# Editing a nanobody against a Segatella RelE/ParE family toxin

The target, a type II toxin-antitoxin system RelE/ParE family toxin from Segatella, or possibly one domain of it, has the sequence: MEVVWSDLALTQLDEVMDYVEEHFGLLTSQKVLHNILEKTDELAQYSTHGIYDARYTSWVSGQDMVIRHLLLAPNRVYYLIDGEQIVIMGIVHVKRSPQAVTSMIKRFLEEYDKNR

The starting binder, a nanobody of 123 residues, has the sequence: QLQLQESGPGLVKPSETLSLTCTVSGGSISSDNYFWGWIRQPPGKGLEWIGDIFGLIFPDYNPSLENRVTISVDTSKNQFSLKLSSVTAADTAVYYCARDEINEITEEITTVRGQGTLVTVSS

Co-folded model of the target and the binder:
């Protein structure tokens, strides 16, 4: 399977990395980045390793599409399984409201469905 | 056994900065996989999450407060602090420091909380 990143998730990753670099330096920022990349790259072999999101999966347009997330504290990394692709949808702090997560997922799916 | 103790002024004038310190004993603030943060309870209202810092490097703040709030850590003193700028009467509350841990399987959050300190914003 192939792991790809959405534009939203890349923006969110850049924001996290920029903050960590500014406040804690480049070395710490690189460690955080490598951990996120390592854990998301593992999904290529272990696509069902994350926690299944039944509610968000009910919003997808394809019958075989599934939404899951990894818990990489303090964040959840949401991803879509669509055939042989795993799409990293977004990175959300675990304490964000359900509305914030819902808005992110809806925004992703609207854009994803346009380009499918 | 982990203990958290709030300290700081109980009275703050409007427009000034509220500043509180949490002293941690019975554990190390440098332990990873924990959130170190602040919550408050305004009179007659429920608890409100202010913000926290995970693993000393990932701060997160309540969006309604994020432009006024800073949480910082002093590992040498085993302490973390809250600064809330430009306070008004609406910021009068009991303030608690807290340690949160998220269960990796259930995703449930377990909190250890201090006793709380009342901060009054008044002329």

In the starting complex, the nanobody's CDR2 loop lies against target helix residues Tyr19, Val20, Phe24, Thr28 and Val32 and a target loop carrying Ala73 and Pro74. CDR3 reaches target Ile51, His69, Leu71 and Arg76, and all three CDRs meet the target segment from His93 to Arg96. Numbering is sequential along each chain and follows no antibody scheme. All structures and changes in binding described here are predictions, and none has been measured. Each trial edits the best design so far and is compared with it.

## Tyr61His

Binder Tyr61, in CDR2, only grazes target Arg96. With histidine in its place, the nanobody is predicted to bind more tightly, and the edit is carried forward.

His61 makes no more contact than the tyrosine, but its surroundings change. Binder Trp49 now rests against target His93, binder Asp52 takes over the hydrogen bond to that histidine from binder Asp60, and binder Pro63 meets target Arg96. The smaller ring may let these neighbours settle closer.

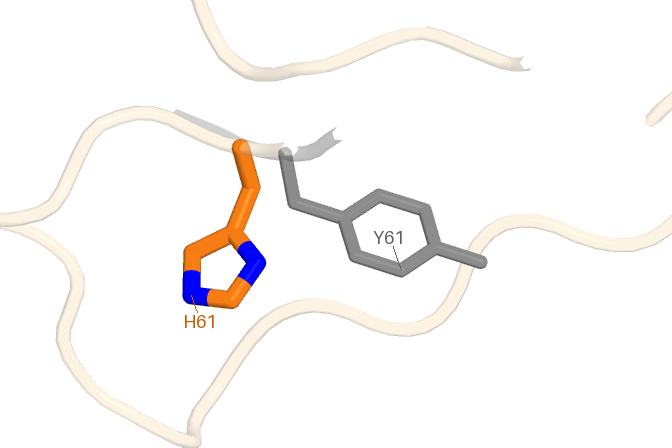
Tyr61His, with no target residue near enough to draw; close-ups show the old side chain in gray, the new one in orange and target residues in blue. The close-ups each come from a single predicted structure, whose polar contacts are dashed; only those that persist from model to model count as bonds in the text.

## Phe54Met/Asn103Leu

This trial replaces Phe54, a CDR2 ring lying on target Ala73 and Pro74, and Asn103, a CDR3 residue that brushes target Leu71. The pair is predicted to be severely damaging and is discarded. No reliable bound arrangement emerges. Aromatic rings stack well on proline, so losing the ring is a plausible cause, although the two edits cannot be separated.

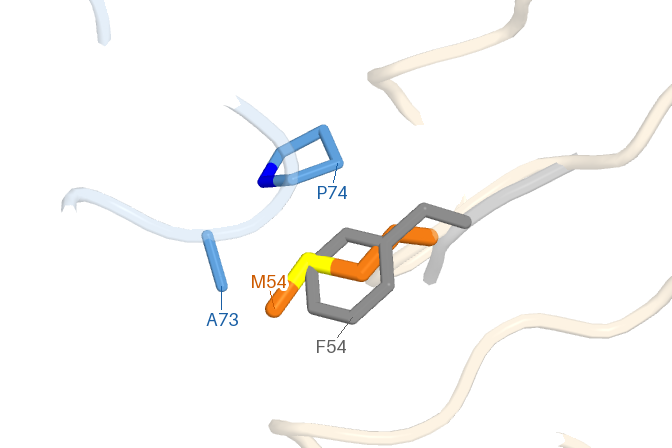
Phe54Met beside target Ala73 and Pro74.

## Ile57Leu

Ile57 of CDR2, which rests against target Phe24, becomes its isomer leucine. Predicted binding is essentially unchanged, and isoleucine stays. Leucine keeps the same contact, which suggests that this hydrophobic patch is indifferent to where the side chain branches.

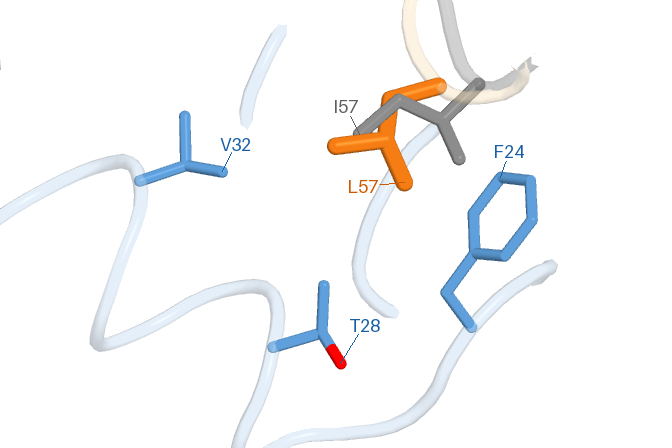
Ile57Leu with target Phe24, Thr28 and Val32.

## Phe35Leu/Asp100Tyr

Phe35 in CDR1 contacts target Pro74, His93 and Val94, while Asp100 in CDR3 lies against target Lys95 and forms a salt bridge with it. With leucine and tyrosine at these positions, the design is predicted to bind far more weakly, and neither edit is kept.

The complex cannot be modelled with confidence. Tyrosine removes a countercharge to the lysine and adds bulk, while leucine offers less surface than phenylalanine. The lost salt bridge is a likely contributor, but this trial does not isolate it.

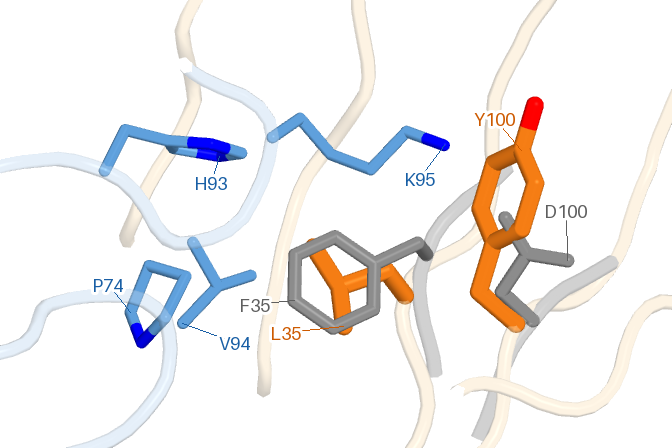
Phe35Leu/Asp100Tyr with target Pro74, His93, Val94 and Lys95.

## Phe54Leu/Pro59Val

Two CDR2 residues change: Phe54, on target Ala73 and Pro74, and Pro59, against target Tyr19. The combination is predicted to be highly damaging and is dropped. The nanobody has no dependable placement on the toxin. Leucine is hydrophobic but lacks a flat face, which may be what the target's proline requires.

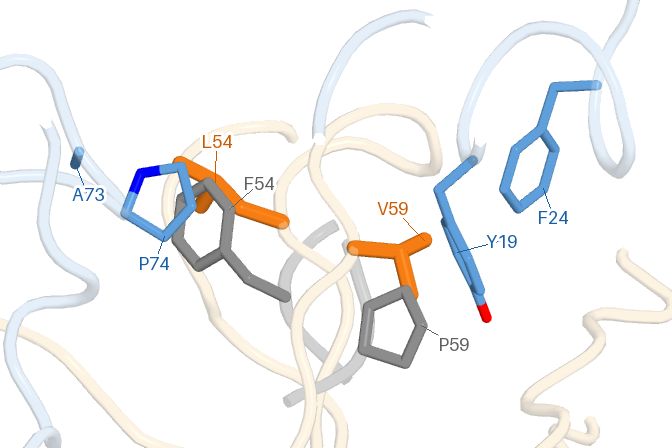
Phe54Leu/Pro59Val with target Tyr19, Phe24, Ala73 and Pro74.

## Phe54Tyr/Pro59Val

Valine again replaces the proline touching target Tyr19, while the phenylalanine on target Ala73 and Pro74 now becomes tyrosine. These edits are predicted to be advantageous, and both join His61 in the best design so far.

Each new residue keeps its predecessor's partners, and binder Ile109 gains contact with target Lys95. This design differs from the previous trial's only at position 54, so tyrosine is clearly preferred to leucine there, probably for its ring. Which edit supplies the gain over Phe54 and Pro59 is unresolved.

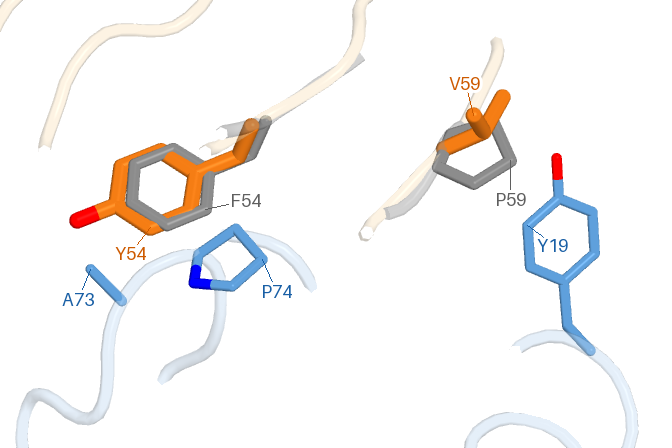
Phe54Tyr/Pro59Val with target Tyr19, Ala73 and Pro74.

## Val59Ile/Asn103Gly

Binder Val59, against target Tyr19, grows by one carbon, and binder Asn103, at the edge of target Leu71, loses its side chain. The resulting nanobody is predicted to bind more weakly and is set aside.

Ile59 only skims the tyrosine, Gly103 stays marginal, and binder Ile109 loses its contact with target Lys95. Binder Phe35 and Asp52 gain contact with that lysine, and binder Ile57 gains a backbone hydrogen bond to target Tyr19. A poorer fit at 59 or a more flexible CDR3 could outweigh these additions.

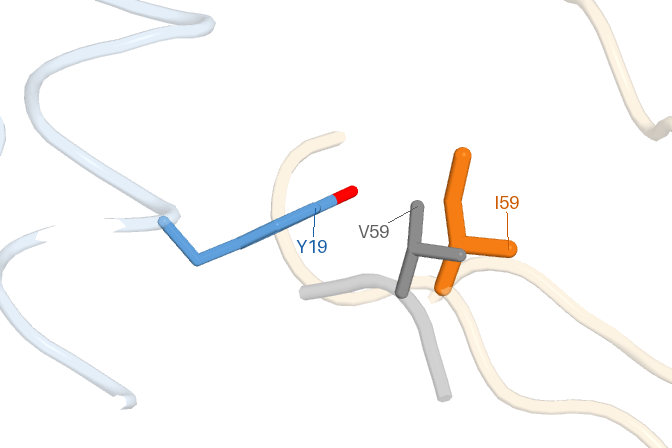
Val59Ile beside target Tyr19.

## Ile57Leu alongside Tyr54 and Val59

Leucine is tried again at position 57, where isoleucine now touches target Val20 and Phe24. The edit is predicted to be tolerated without benefit, so Ile57 remains. Leu57 keeps target Phe24 and trades target Val20 for Thr28, apparently an even exchange.

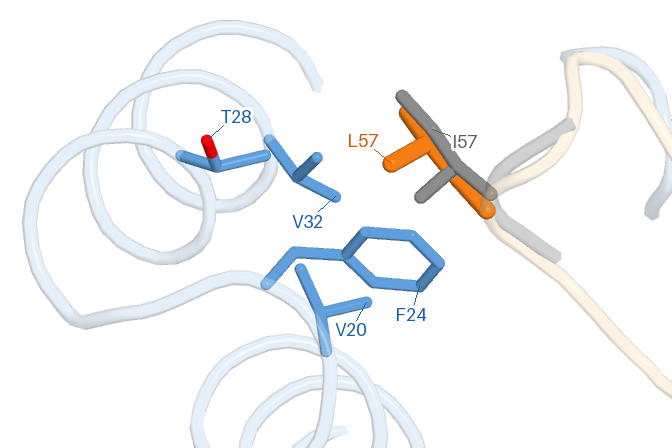
Ile57Leu with target Val20, Phe24, Thr28 and Val32.

## Ile105His

Histidine replaces Ile105, a CDR3 residue with no consistent target contact. The nanobody is predicted to bind about as tightly as before, and the edit is not retained. His105 also finds no steady partner, which probably explains why its greater polarity matters little.

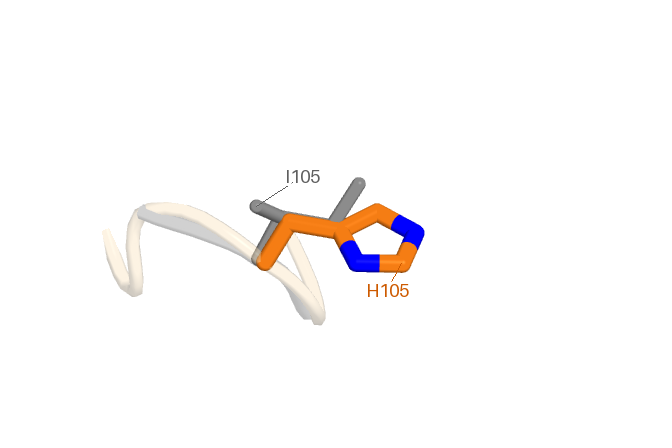
Ile105His, with no target residue near enough to draw.

## Tyr54Val

Binder Tyr54, which covers target Ala73 and Pro74, is shortened to valine. This design is predicted to bind much more weakly, and tyrosine stays. No convincing complex is obtained. Because the edit stands alone, the loss belongs to position 54, where a small branched side chain presumably cannot cover the target loop as a six-membered ring does.

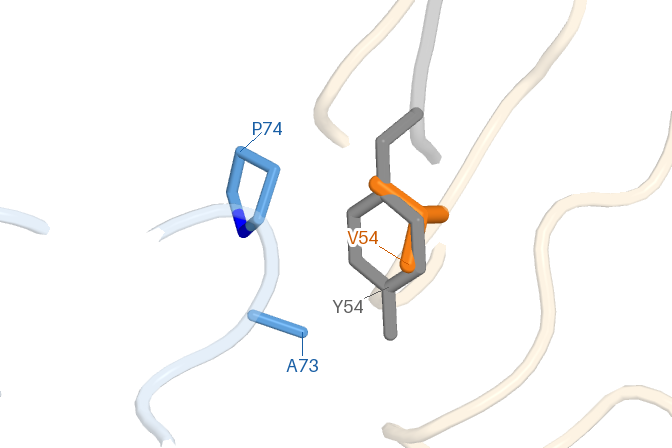
Tyr54Val beside target Ala73 and Pro74.

## Leu56Arg/Asp60Glu

In CDR2, Leu56 lightly touches target Phe24, and Asp60 lies against target His93 while forming a salt bridge with target Arg96. Changing them to arginine and glutamate is predicted to be damaging, and the pair is rejected.

Both new residues preserve the old contacts, although binder Ile109 loses its hold on target Lys95. The local contacts do not explain the result. A charge near the target's phenylalanine, or a longer acid at 60, might carry a cost.

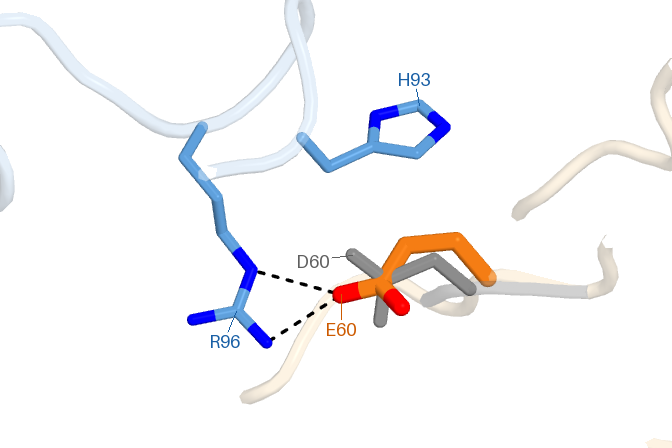
Asp60Glu with target His93 and Arg96.

## Val59Thr/Glu107Asp

Binder Val59, on target Tyr19, exchanges a methyl group for a hydroxyl. Also edited is CDR3 Glu107, which lies across target Ile51, His69 and Leu71, with a hydrogen bond to that histidine and a salt bridge to target Arg76. Together the edits are predicted to be very damaging, and neither is kept.

No trustworthy structure is available to inspect. Aspartate may be too short to reach both polar partners, and threonine may suit the aromatic contact less well.

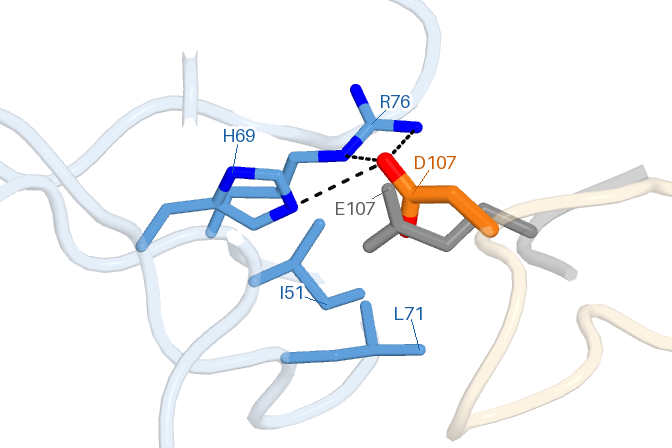
Glu107Asp with target Ile51, His69, Leu71 and Arg76.

## Phe35Leu/Ile109Phe

This trial removes the ring of binder Phe35, on target Pro74, His93 and Val94, and adds one at CDR3 Ile109, on target Lys95. The exchange is predicted to be tolerated, with no clear gain, and is not adopted.

Leu35 makes only glancing contacts, and binder Asp52 loses its salt bridge to target Lys95, but Phe109 presses on target Val94 and Lys95. One ring may compensate for the other. The result also casts suspicion on Asp100Tyr in the earlier pairing with Phe35Leu.

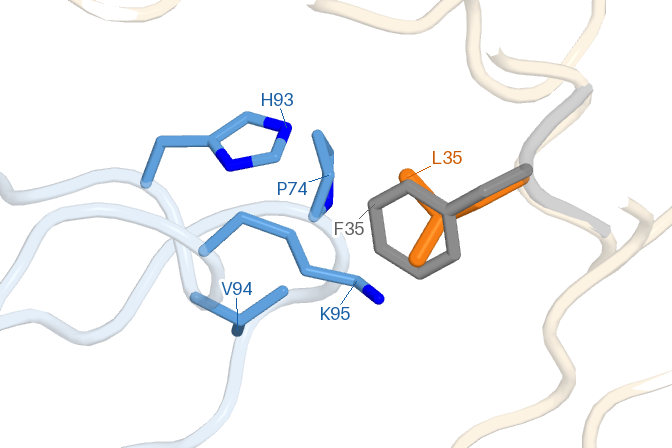
Phe35Leu with target Pro74, His93, Val94 and Lys95.

## Asp60Gly/Ile109Met

Glycine replaces binder Asp60, the partner of target His93 and Arg96, and methionine replaces binder Ile109 on target Lys95. The nanobody is predicted to bind more tightly, and both edits are carried forward.

The salt bridge to the arginine disappears. Gly60 merely brushes target His93, Met109 skims target Val94 and Lys95, and binder Phe35 gains contact with that lysine. These mostly thinner contacts do not readily explain the gain. Glycine might relax the CDR2 backbone, or flexible methionine might make room for Phe35.

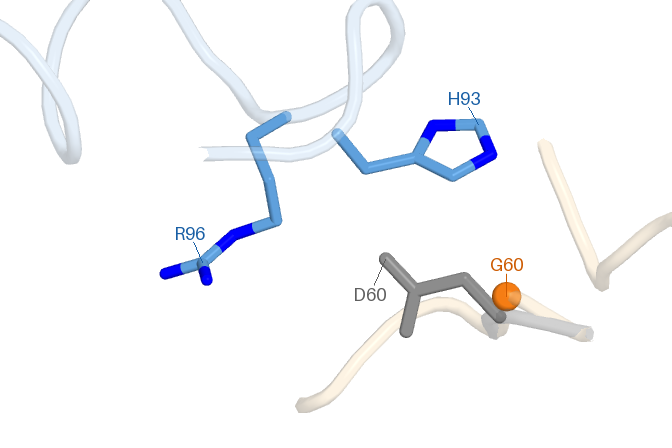
Asp60Gly with target His93 and Arg96.

## Val59Leu/Asn103Asp

Binder Val59, against target Tyr19, becomes leucine, and binder Asn103, scarcely touching target Leu71, becomes aspartate. No appreciable change in binding is predicted, and the best design so far stands. Leu59 keeps the tyrosine contact and Asp103 remains peripheral, suggesting that position 59 accepts more than one aliphatic shape.

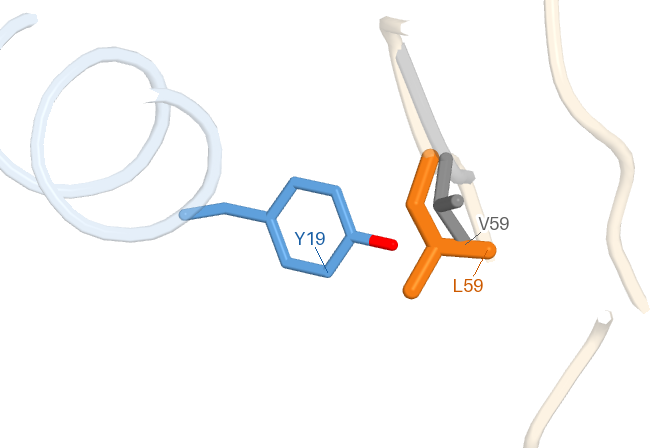
Val59Leu beside target Tyr19.

## Leu56Ile/Met109Gly

Both edited residues make only light contact, Leu56 with target Phe24 and Met109 with target Val94 and Lys95. With isoleucine and glycine in their places, the design is predicted to bind far more weakly and is discarded.

Its position on the toxin is too uncertain to assign contacts. Glycine could leave a gap or loosen CDR3, while isoleucine, branching next to the backbone, could distort CDR2.

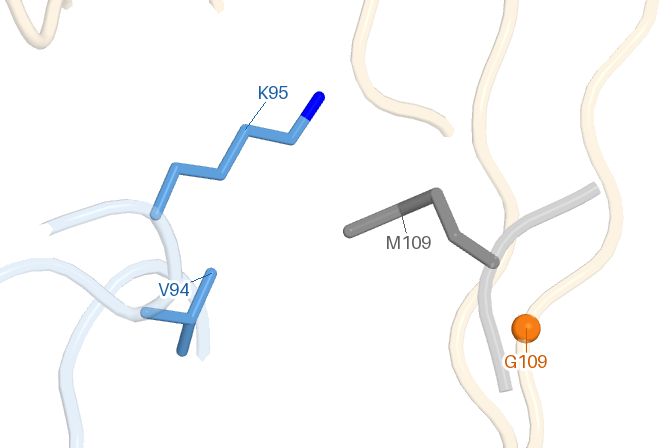
Met109Gly with target Val94 and Lys95.

## Tyr54Trp/Leu56Ile

Binder Tyr54, on target Ala73 and Pro74, is enlarged to tryptophan, and binder Leu56, at the fringe of target Phe24, again becomes isoleucine. The pair is predicted to be strongly damaging and is not kept.

Both positions retain their contacts, and binder His61 even gains one with target Tyr19, so the contacts leave the loss unexplained. Tryptophan may be too bulky, but Leu56Ile is common to this loss and the previous one and could equally be responsible.

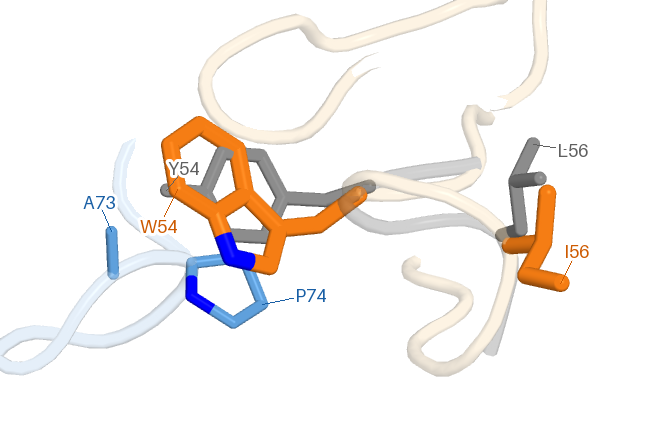
Tyr54Trp/Leu56Ile with target Ala73 and Pro74.

## The design carrying Phe54Tyr/Pro59Val/Asp60Gly/Tyr61His/Ile109Met

The best design overall has the sequence: QLQLQESGPGLVKPSETLSLTCTVSGGSISSDNYFWGWIRQPPGKGLEWIGDIYGLIFVGHNPSLENRVTISVDTSKNQFSLKLSSVTAADTAVYYCARDEINEITEEMTTVRGQGTLVTVSS

It is predicted to bind far more tightly than the starting nanobody, although confidence in its modelled interface is only moderate.

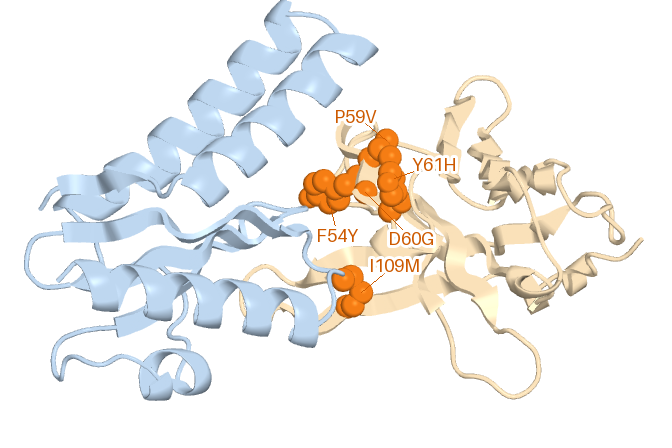
The whole final complex, with the target pale blue, the binder pale orange and the side chains that differ from the start as orange spheres.

## What this target wants from a binder

The predictions favor a largely hydrophobic CDR2 face. Position 54 does best with tyrosine or phenylalanine over target Ala73 and Pro74. Isoleucine or leucine serves at 57 against target Phe24, and valine or leucine at 59 against target Tyr19. Binder Phe58, never edited, spans target Val16, Val20, Val32 and Pro74.

Around this face, the favored designs pair acids with basic target residues: binder Asp52 and Asp100 with target Lys95, and binder Glu107 with target Arg76 and His69. Target Arg96 appears not to need an acid at binder position 60. Binder Phe35, Trp49, Pro63 and Ile102 supply nonpolar surface along target His93 to Arg96. At the margins, the predictions favor histidine at 61, and glycine at 60 together with methionine at 109.

The clearest thing to avoid is a non-aromatic side chain such as valine or leucine at 54. The predictions also discourage tryptophan at 54, replacing Leu56, removing the charge at 100, shortening Glu107, threonine or isoleucine at 59, and glycine at 109, although each of these warnings rests on paired edits.